Substitutions in a nanobody against a bacterial acyl carrier protein

The only tryptophan of this acyl carrier protein lay in a loop at the binding site, among small hydrophobic side chains and several acidic ones. The binder was a nanobody, numbered here sequentially along its chain, as is the target. All structures and outcomes were predicted by computer, and none was checked by experiment.

Target sequence: MNRDQIRSKIAELLGDITDNDDLALTDETTADDVDGWDSVNHVKLIVALESALKIRFDSDEITAPDNVGALVDLIAEKLPSA

Starting nanobody: QVQLVESGGGLVQAGGSLRLSCAASGITLRDFALAWYRQDPGKQRALVARIRKAGVLFYDDSVKGRFTISRDNAKNTVHLQMNSLKPEDTAVYYCNALASIVGPHYWGQGTQVTVSS

In silico complex, binder last:
Amino acid sequence: MNRDQIRSKIAELLGDITDNDDLALTDETTADDVDGWDSVNHVKLIVALESALKIRFDSDEITAPDNVGALVDLIAEKLPSA
Amino acid sequence: QVQLVESGGGLVQAGGSLRLSCAASGITLRDFALAWYRQDPGKQRALVARIRKAGVLFYDDSVKGRFTISRDNAKNTVHLQMNSLKPEDTAVYYCNALASIVGPHYWGQGTQVTVSS
């Protein structure tokens, strides 16, 4: 998956969790930019990503990203090379 | 209490330069993503530049090559060097510190930048 595909998967799962259709995310997006994206729903997003992409986040990695771009980079590091 | 205080704004002619500074107290900026935002009347704040905790830089396309964000962890400050200023750069500029993707954000009170033709 390239960075755009990873960001689209985040938008899909986050949209489902927060009841927001057609979320438009950029690498600079933070939770403050998305209604309903709080700490509880962030944990739900992390769990959904682990399941959908078959990856695992350490507990300190849940809050380590400071924006969507940092989360995309972290996911890309965990995905197998294709 | 966390406090961010901007300085260095003012009136400048087009083509000129300004250096914005933001001093923090109550937090250690090393542990934060830092940014400068601008706000036009009646609009939401728009991201101008960010330096992530990992050092990755972002610039809005309208300021690339003209503005430089930098952090000074020893002085607990963040700066925006604004060169080749245009009238379109006129706005209130806000310093921002962000602990993680889910917040919190800390904001300064803003500093006015006015660029005359």

In the starting design, CDR3 reached the target's W37 and its neighbours, while CDR2 spanned target E28, D66 and D73. This design was the current lead at the outset, and each candidate was built on and compared with the lead of the moment.

The first candidate combined F58Y in CDR2 with I101L in CDR3. F58 had rested against target E28. I101 had touched target W37, H42, D66, N67 and V68, with backbone hydrogen bonds to the backbones of A31 and P65. When both were applied, predicted binding went down, and no pose could be assigned with confidence. Leucine branches farther from the backbone than isoleucine and may have fitted less well, though the pair could not be separated.

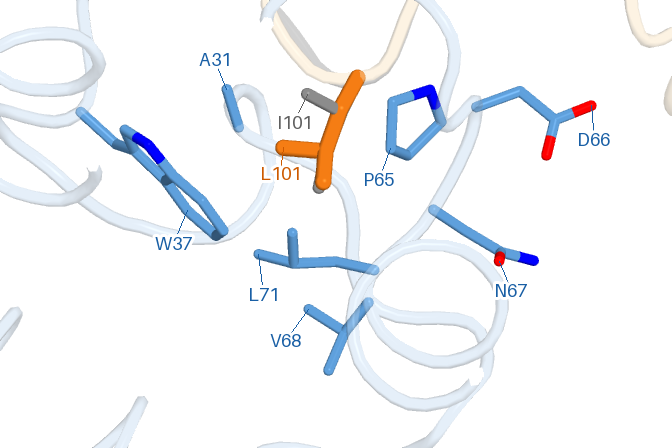
I101L near target A31, W37, P65 and V68, with the old side chain gray, the new one orange and target residues blue, as in all close-ups. Only one of the repeated predictions is pictured each time, with dashes for its possible hydrogen bonds; the text follows the consensus of the predictions, so the two can differ.

Next came R52F in CDR2 with L98Y in CDR3. R52 had lain against target D66 and A70, hydrogen-bonded to N67 and formed a salt bridge with D73; L98 had touched target T30. What the pair did was leave predicted binding about where it was, and the lead was kept. F52 now met target E28, T30, D66 and N67, and Y98 hydrogen-bonded to the backbone of target D66. Binder S100 gained a hydrogen bond to the target's T63 backbone, and binder V102 reached target W37 and D38. However, binder L47, R50 and F58 all lost target E28, so gains and losses probably cancelled.

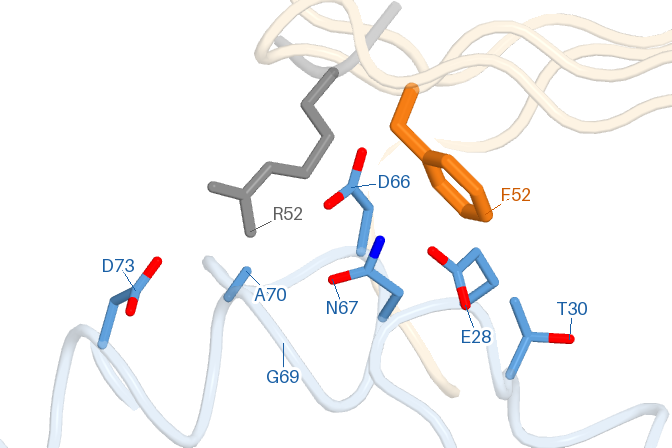
R52F among target E28, T30, D66, N67 and D73.

S100L and I101A changed adjacent CDR3 residues, the serine touching target T63 and the isoleucine lying by target W37 and V68. After these substitutions, the binder showed a large loss in predicted affinity and had no reliable pose. Alanine would leave much of the isoleucine's space empty, and leucine might crowd T63; either could have contributed.

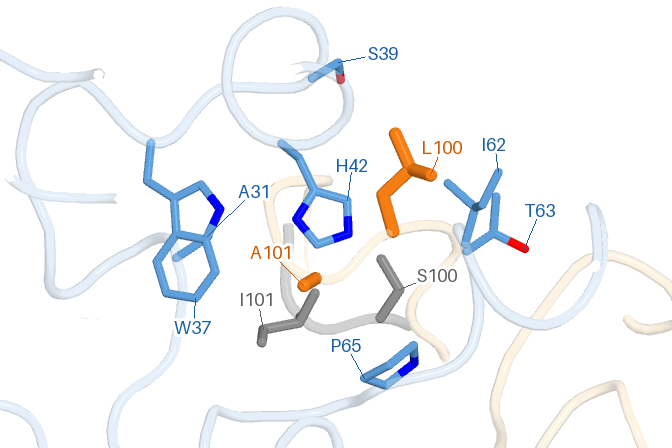
I101A and S100L near target W37, H42, T63 and P65.

K53R replaced a CDR2 lysine that hydrogen-bonded to the backbone of target A64, touched target D66 and bonded to it through its own backbone. With arginine there, modelled binding fell and the pose became uncertain. The charge was unchanged, so the broad guanidinium group may have suited that spot less well than lysine's compact amine.

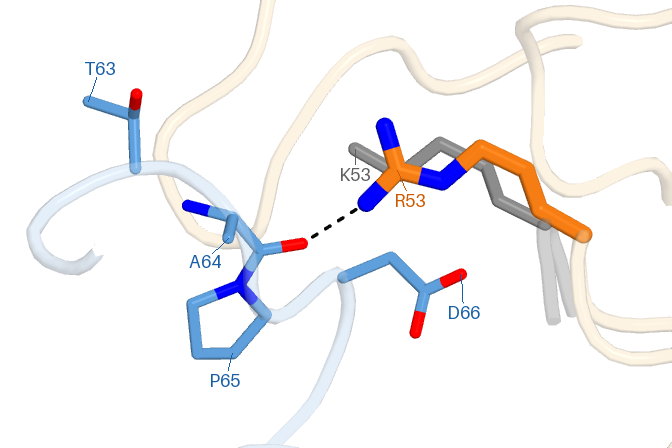
K53R beside target T63, A64, P65 and D66.

Another CDR3 candidate joined I101Y, at the isoleucine facing target W37, with H105S, at a histidine resting on target D32. Their effect was to reduce predicted binding sharply, leaving no trustworthy pose. The tyrosine ring may have been too large for the isoleucine's place, while serine was probably too short to reach D32.

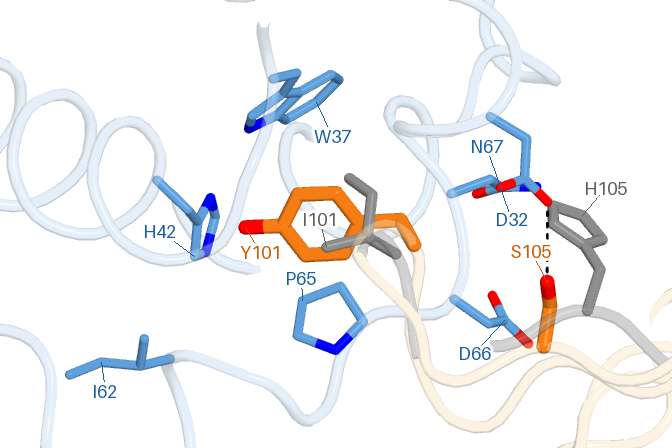
I101Y and H105S with target D32, W37, H42 and P65.

R52W and V102E replaced the arginine paired with target D73 and a CDR3 valine touching target A31 and H42. After the two changes, computed affinity lay far below the current lead's, and the complex could not be placed reliably. Removing a positive charge and adding a negative one plausibly worked against the acidic surface, though neither was tried alone.

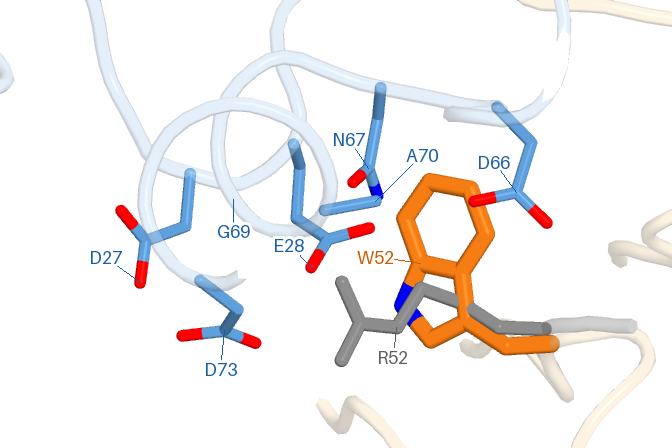
R52W overlaid on the earlier design's pose, near target D66, N67, A70 and D73.

F58Y was then paired with V102I, changing the ring against target E28 and the valine against target A31 and H42. With this pair applied, predicted binding went up, and the candidate became the current lead, carrying both substitutions forward. Y58 still lay against E28, while I102 kept the valine's partners and added target S39. Binder R52 gained a hydrogen bond to the backbone of target G69, and binder I101 lost target H42. The extra carbon at 102 may have filled the surface better, although the credit could not be divided. The result also suggested that I101L had been the liability in the first candidate.

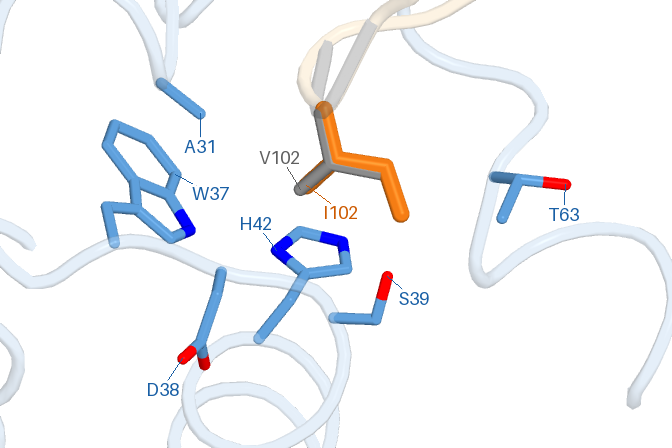
V102I beside target A31, W37, S39 and H42.

R52L and L98F followed. R52 now engaged target D66, N67, G69, A70 and D73, and L98 still touched target T30. What these substitutions did was cut predicted binding severely, with no dependable pose. Leucine could make none of the arginine's polar side-chain bonds. Since R52F with L98Y had been tolerated, one possibility was that this pair lacked compensating contacts, such as the tyrosine's hydrogen bond.

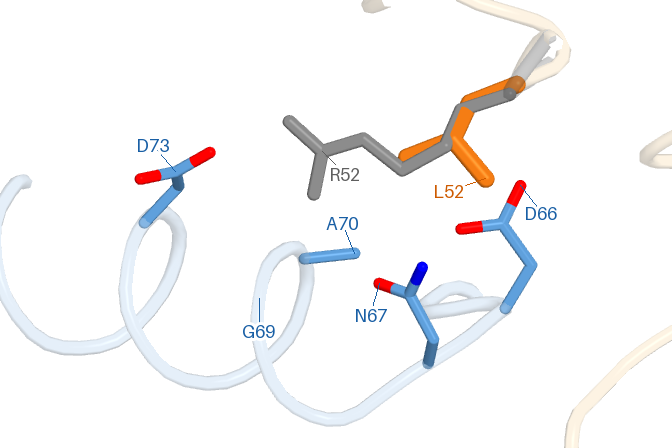
R52L overlaid on the earlier design's pose, near target N67, G69, A70 and D73.

R50Y replaced the CDR2 arginine that formed a salt bridge with target E28, and S100V replaced the serine against target T63. Afterwards the binder showed a steep drop in predicted affinity relative to the current lead. Y50 lay against E28 and hydrogen-bonded to target N67, and V100 still touched T63. These contacts did not account for the drop; a rigid ring at 50 or a branched residue at 100 may have been awkward to accommodate.

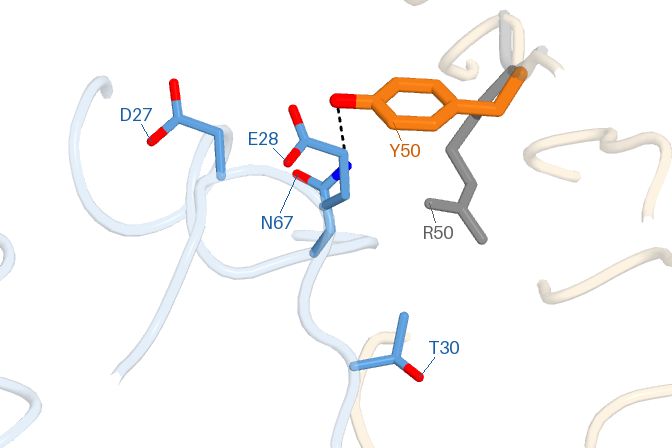
R50Y among target D27, E28, T30 and N67.

A33Q lengthened a CDR1 alanine that sat against target D66. When it was applied, modelled binding went far down and no pose was well supported. Binder R52 and K53 also gathered around D66, so there was probably little room for glutamine.

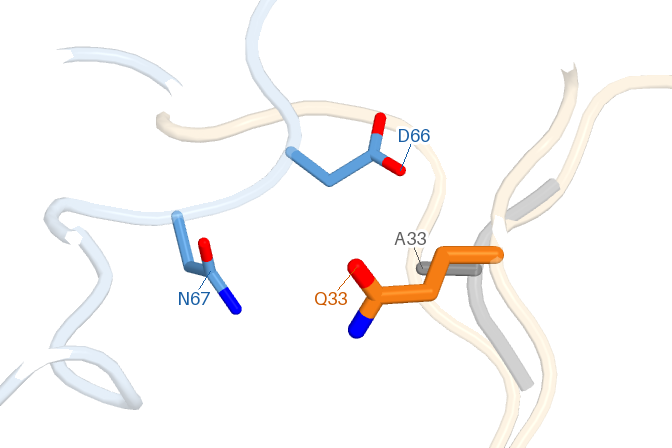
A33Q beside target D66 and N67.

L98D and S100D put aspartates at the CDR3 positions touching target T30 and T63. The effect was a large reduction in predicted binding, with the pose left unresolved. Repulsion between the new carboxylates and acidic target residues such as D66 was a likely cause.

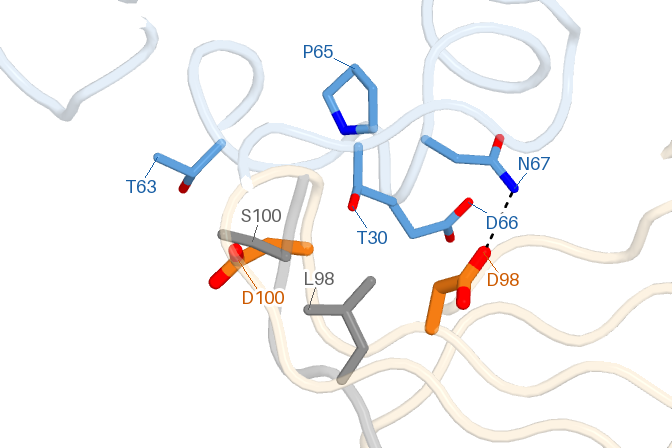
L98D and S100D near target T30, T63, P65 and D66.

L98H changed only the leucine against target T30. After this substitution, computed affinity was much lower than the current lead's. H98 still touched T30, binder H105 joined it there, and binder S100 hydrogen-bonded to the backbone of target T63, but binder R52 lost its bond to target G69. That seemed too little to explain so large a decline, though burying a polar ring may have added a cost.

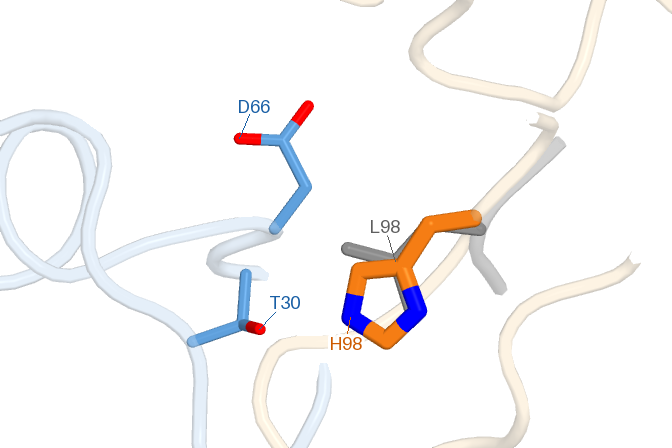
L98H with target T30 and D66.

L98V shortened the same leucine at target T30 while keeping it aliphatic. With valine in place, predicted binding fell a long way. V98 touched target D66 instead of T30, and binder R52 again lost its bond to target G69. Hydrophobicity alone was apparently insufficient, and leucine's reach may have helped seat the surrounding loops.

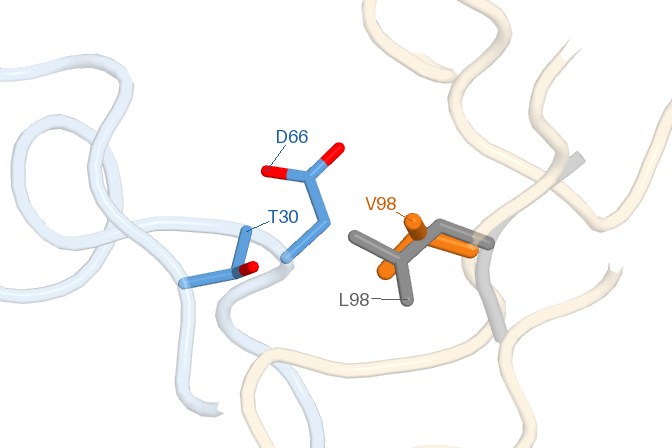
L98V with target T30 and D66.

I102N placed an amide where the CDR3 isoleucine met target A31, S39 and H42. What it did was weaken modelled binding greatly, and no credible pose emerged. Together with the valine, isoleucine and glutamate variants, this suggested that the patch preferred a nonpolar side chain.

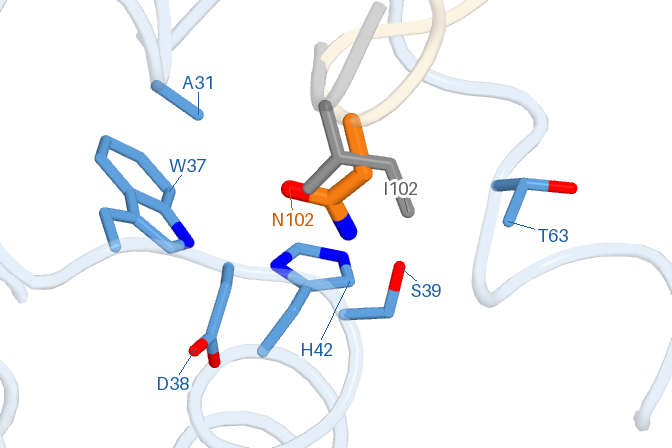
I102N overlaid on the earlier design's pose, near target A31, S39 and H42.

R50S shortened the CDR2 arginine that formed the salt bridge with target E28. After this substitution, the binder showed a large gain in predicted affinity and became the current lead, with S50 carried forward. The serine made no persistent contact with the target. Binder R52 exchanged its hydrogen bond to target N67 for packing against it, and binder I102 reached target T63. These small shifts did not fully explain the gain. The arginine may have cost more in crowding or lost hydration than its salt bridge repaid, which would also fit the poor result of the candidate with bulky Y50.

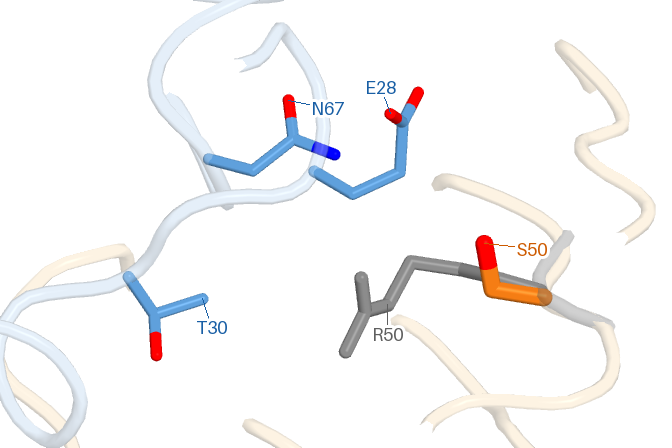
R50S near target E28, T30 and N67.

I101R replaced the isoleucine that touched target W37, D66, N67 and V68 and bonded through its backbone to target A31 and P65. When it was applied, predicted binding dropped heavily and the pose was uncertain. Although the target was acidic overall, a long, charged side chain probably could not settle into this largely nonpolar spot.

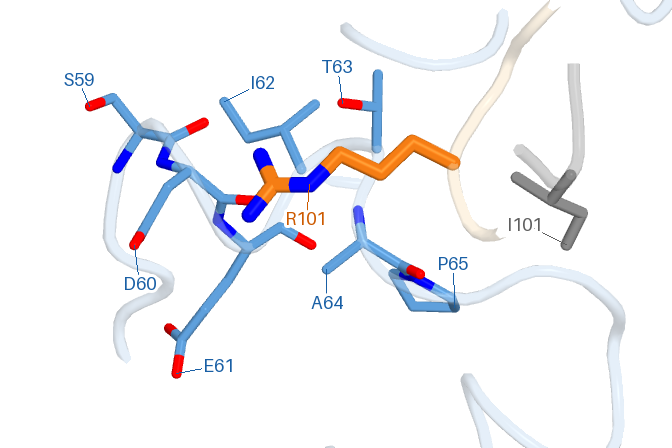
I101R overlaid on the earlier design's pose, near target D60, E61, I62 and T63.

S100D with I101V changed the serine at target T63 and the isoleucine at target W37 and V68. Together they reduced predicted binding by a wide margin and gave no reliable pose. Valine would fill less space, and aspartate added negative charge near an acidic surface, but their shares remained unknown.

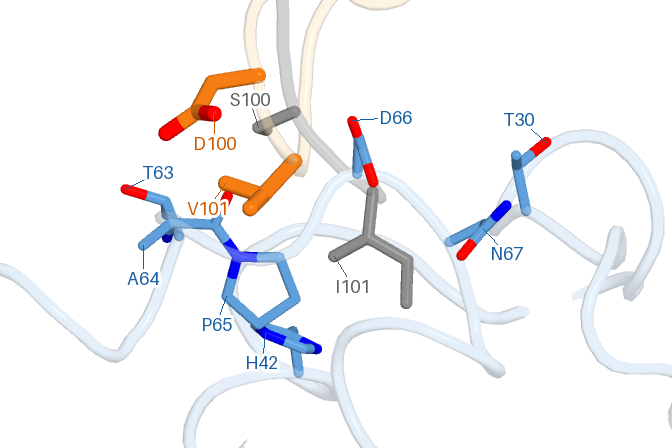
S100D and I101V overlaid on the earlier design's pose, near target H42, T63, P65 and D66.

The best design overall carried R50S, F58Y and V102I. It was predicted to bind far better than the start, with a confidently modelled interface in which binder H105 also hydrogen-bonded to target T30.

Final nanobody: QVQLVESGGGLVQAGGSLRLSCAASGITLRDFALAWYRQDPGKQRALVASIRKAGVLYYDDSVKGRFTISRDNAKNTVHLQMNSLKPEDTAVYYCNALASIIGPHYWGQGTQVTVSS

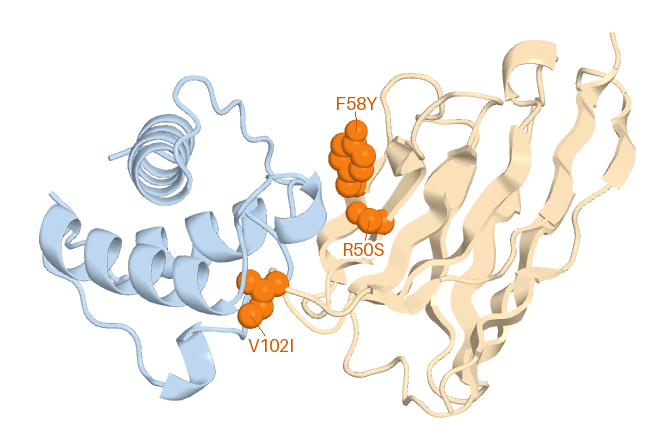
The whole final complex, with the target pale blue, the binder pale orange and side chains that differ from the start as orange spheres.

Against this target, the predictions favored a closely fitted, nonpolar CDR3 tip. Isoleucine at binder 101 lay by target W37 and V68, with its backbone bonded to target A31 and P65, and every candidate that replaced it fared worse. Isoleucine at binder 102 covered target A31, S39, H42 and T63. Beside them, the favored binder residues were leucine at 98 against target T30, a small serine at 100 against target T63, and histidine at 105 against target D32.

Around target D66, the predictions favored a small alanine at binder 33, lysine at 53 for the target's A64 backbone, and arginine at 52 to reach target D73, although phenylalanine there was tolerated alongside Y98. Near target E28, they favored packing from binder L47 and Y58, and a small serine at 50 over the salt-bridging arginine. They disfavored acidic substitutions in CDR3, polar side chains at 101 or 102, and added bulk at 33. Positive charge was not favored for its own sake on this acidic target, and appeared useful only where the side chain also fitted.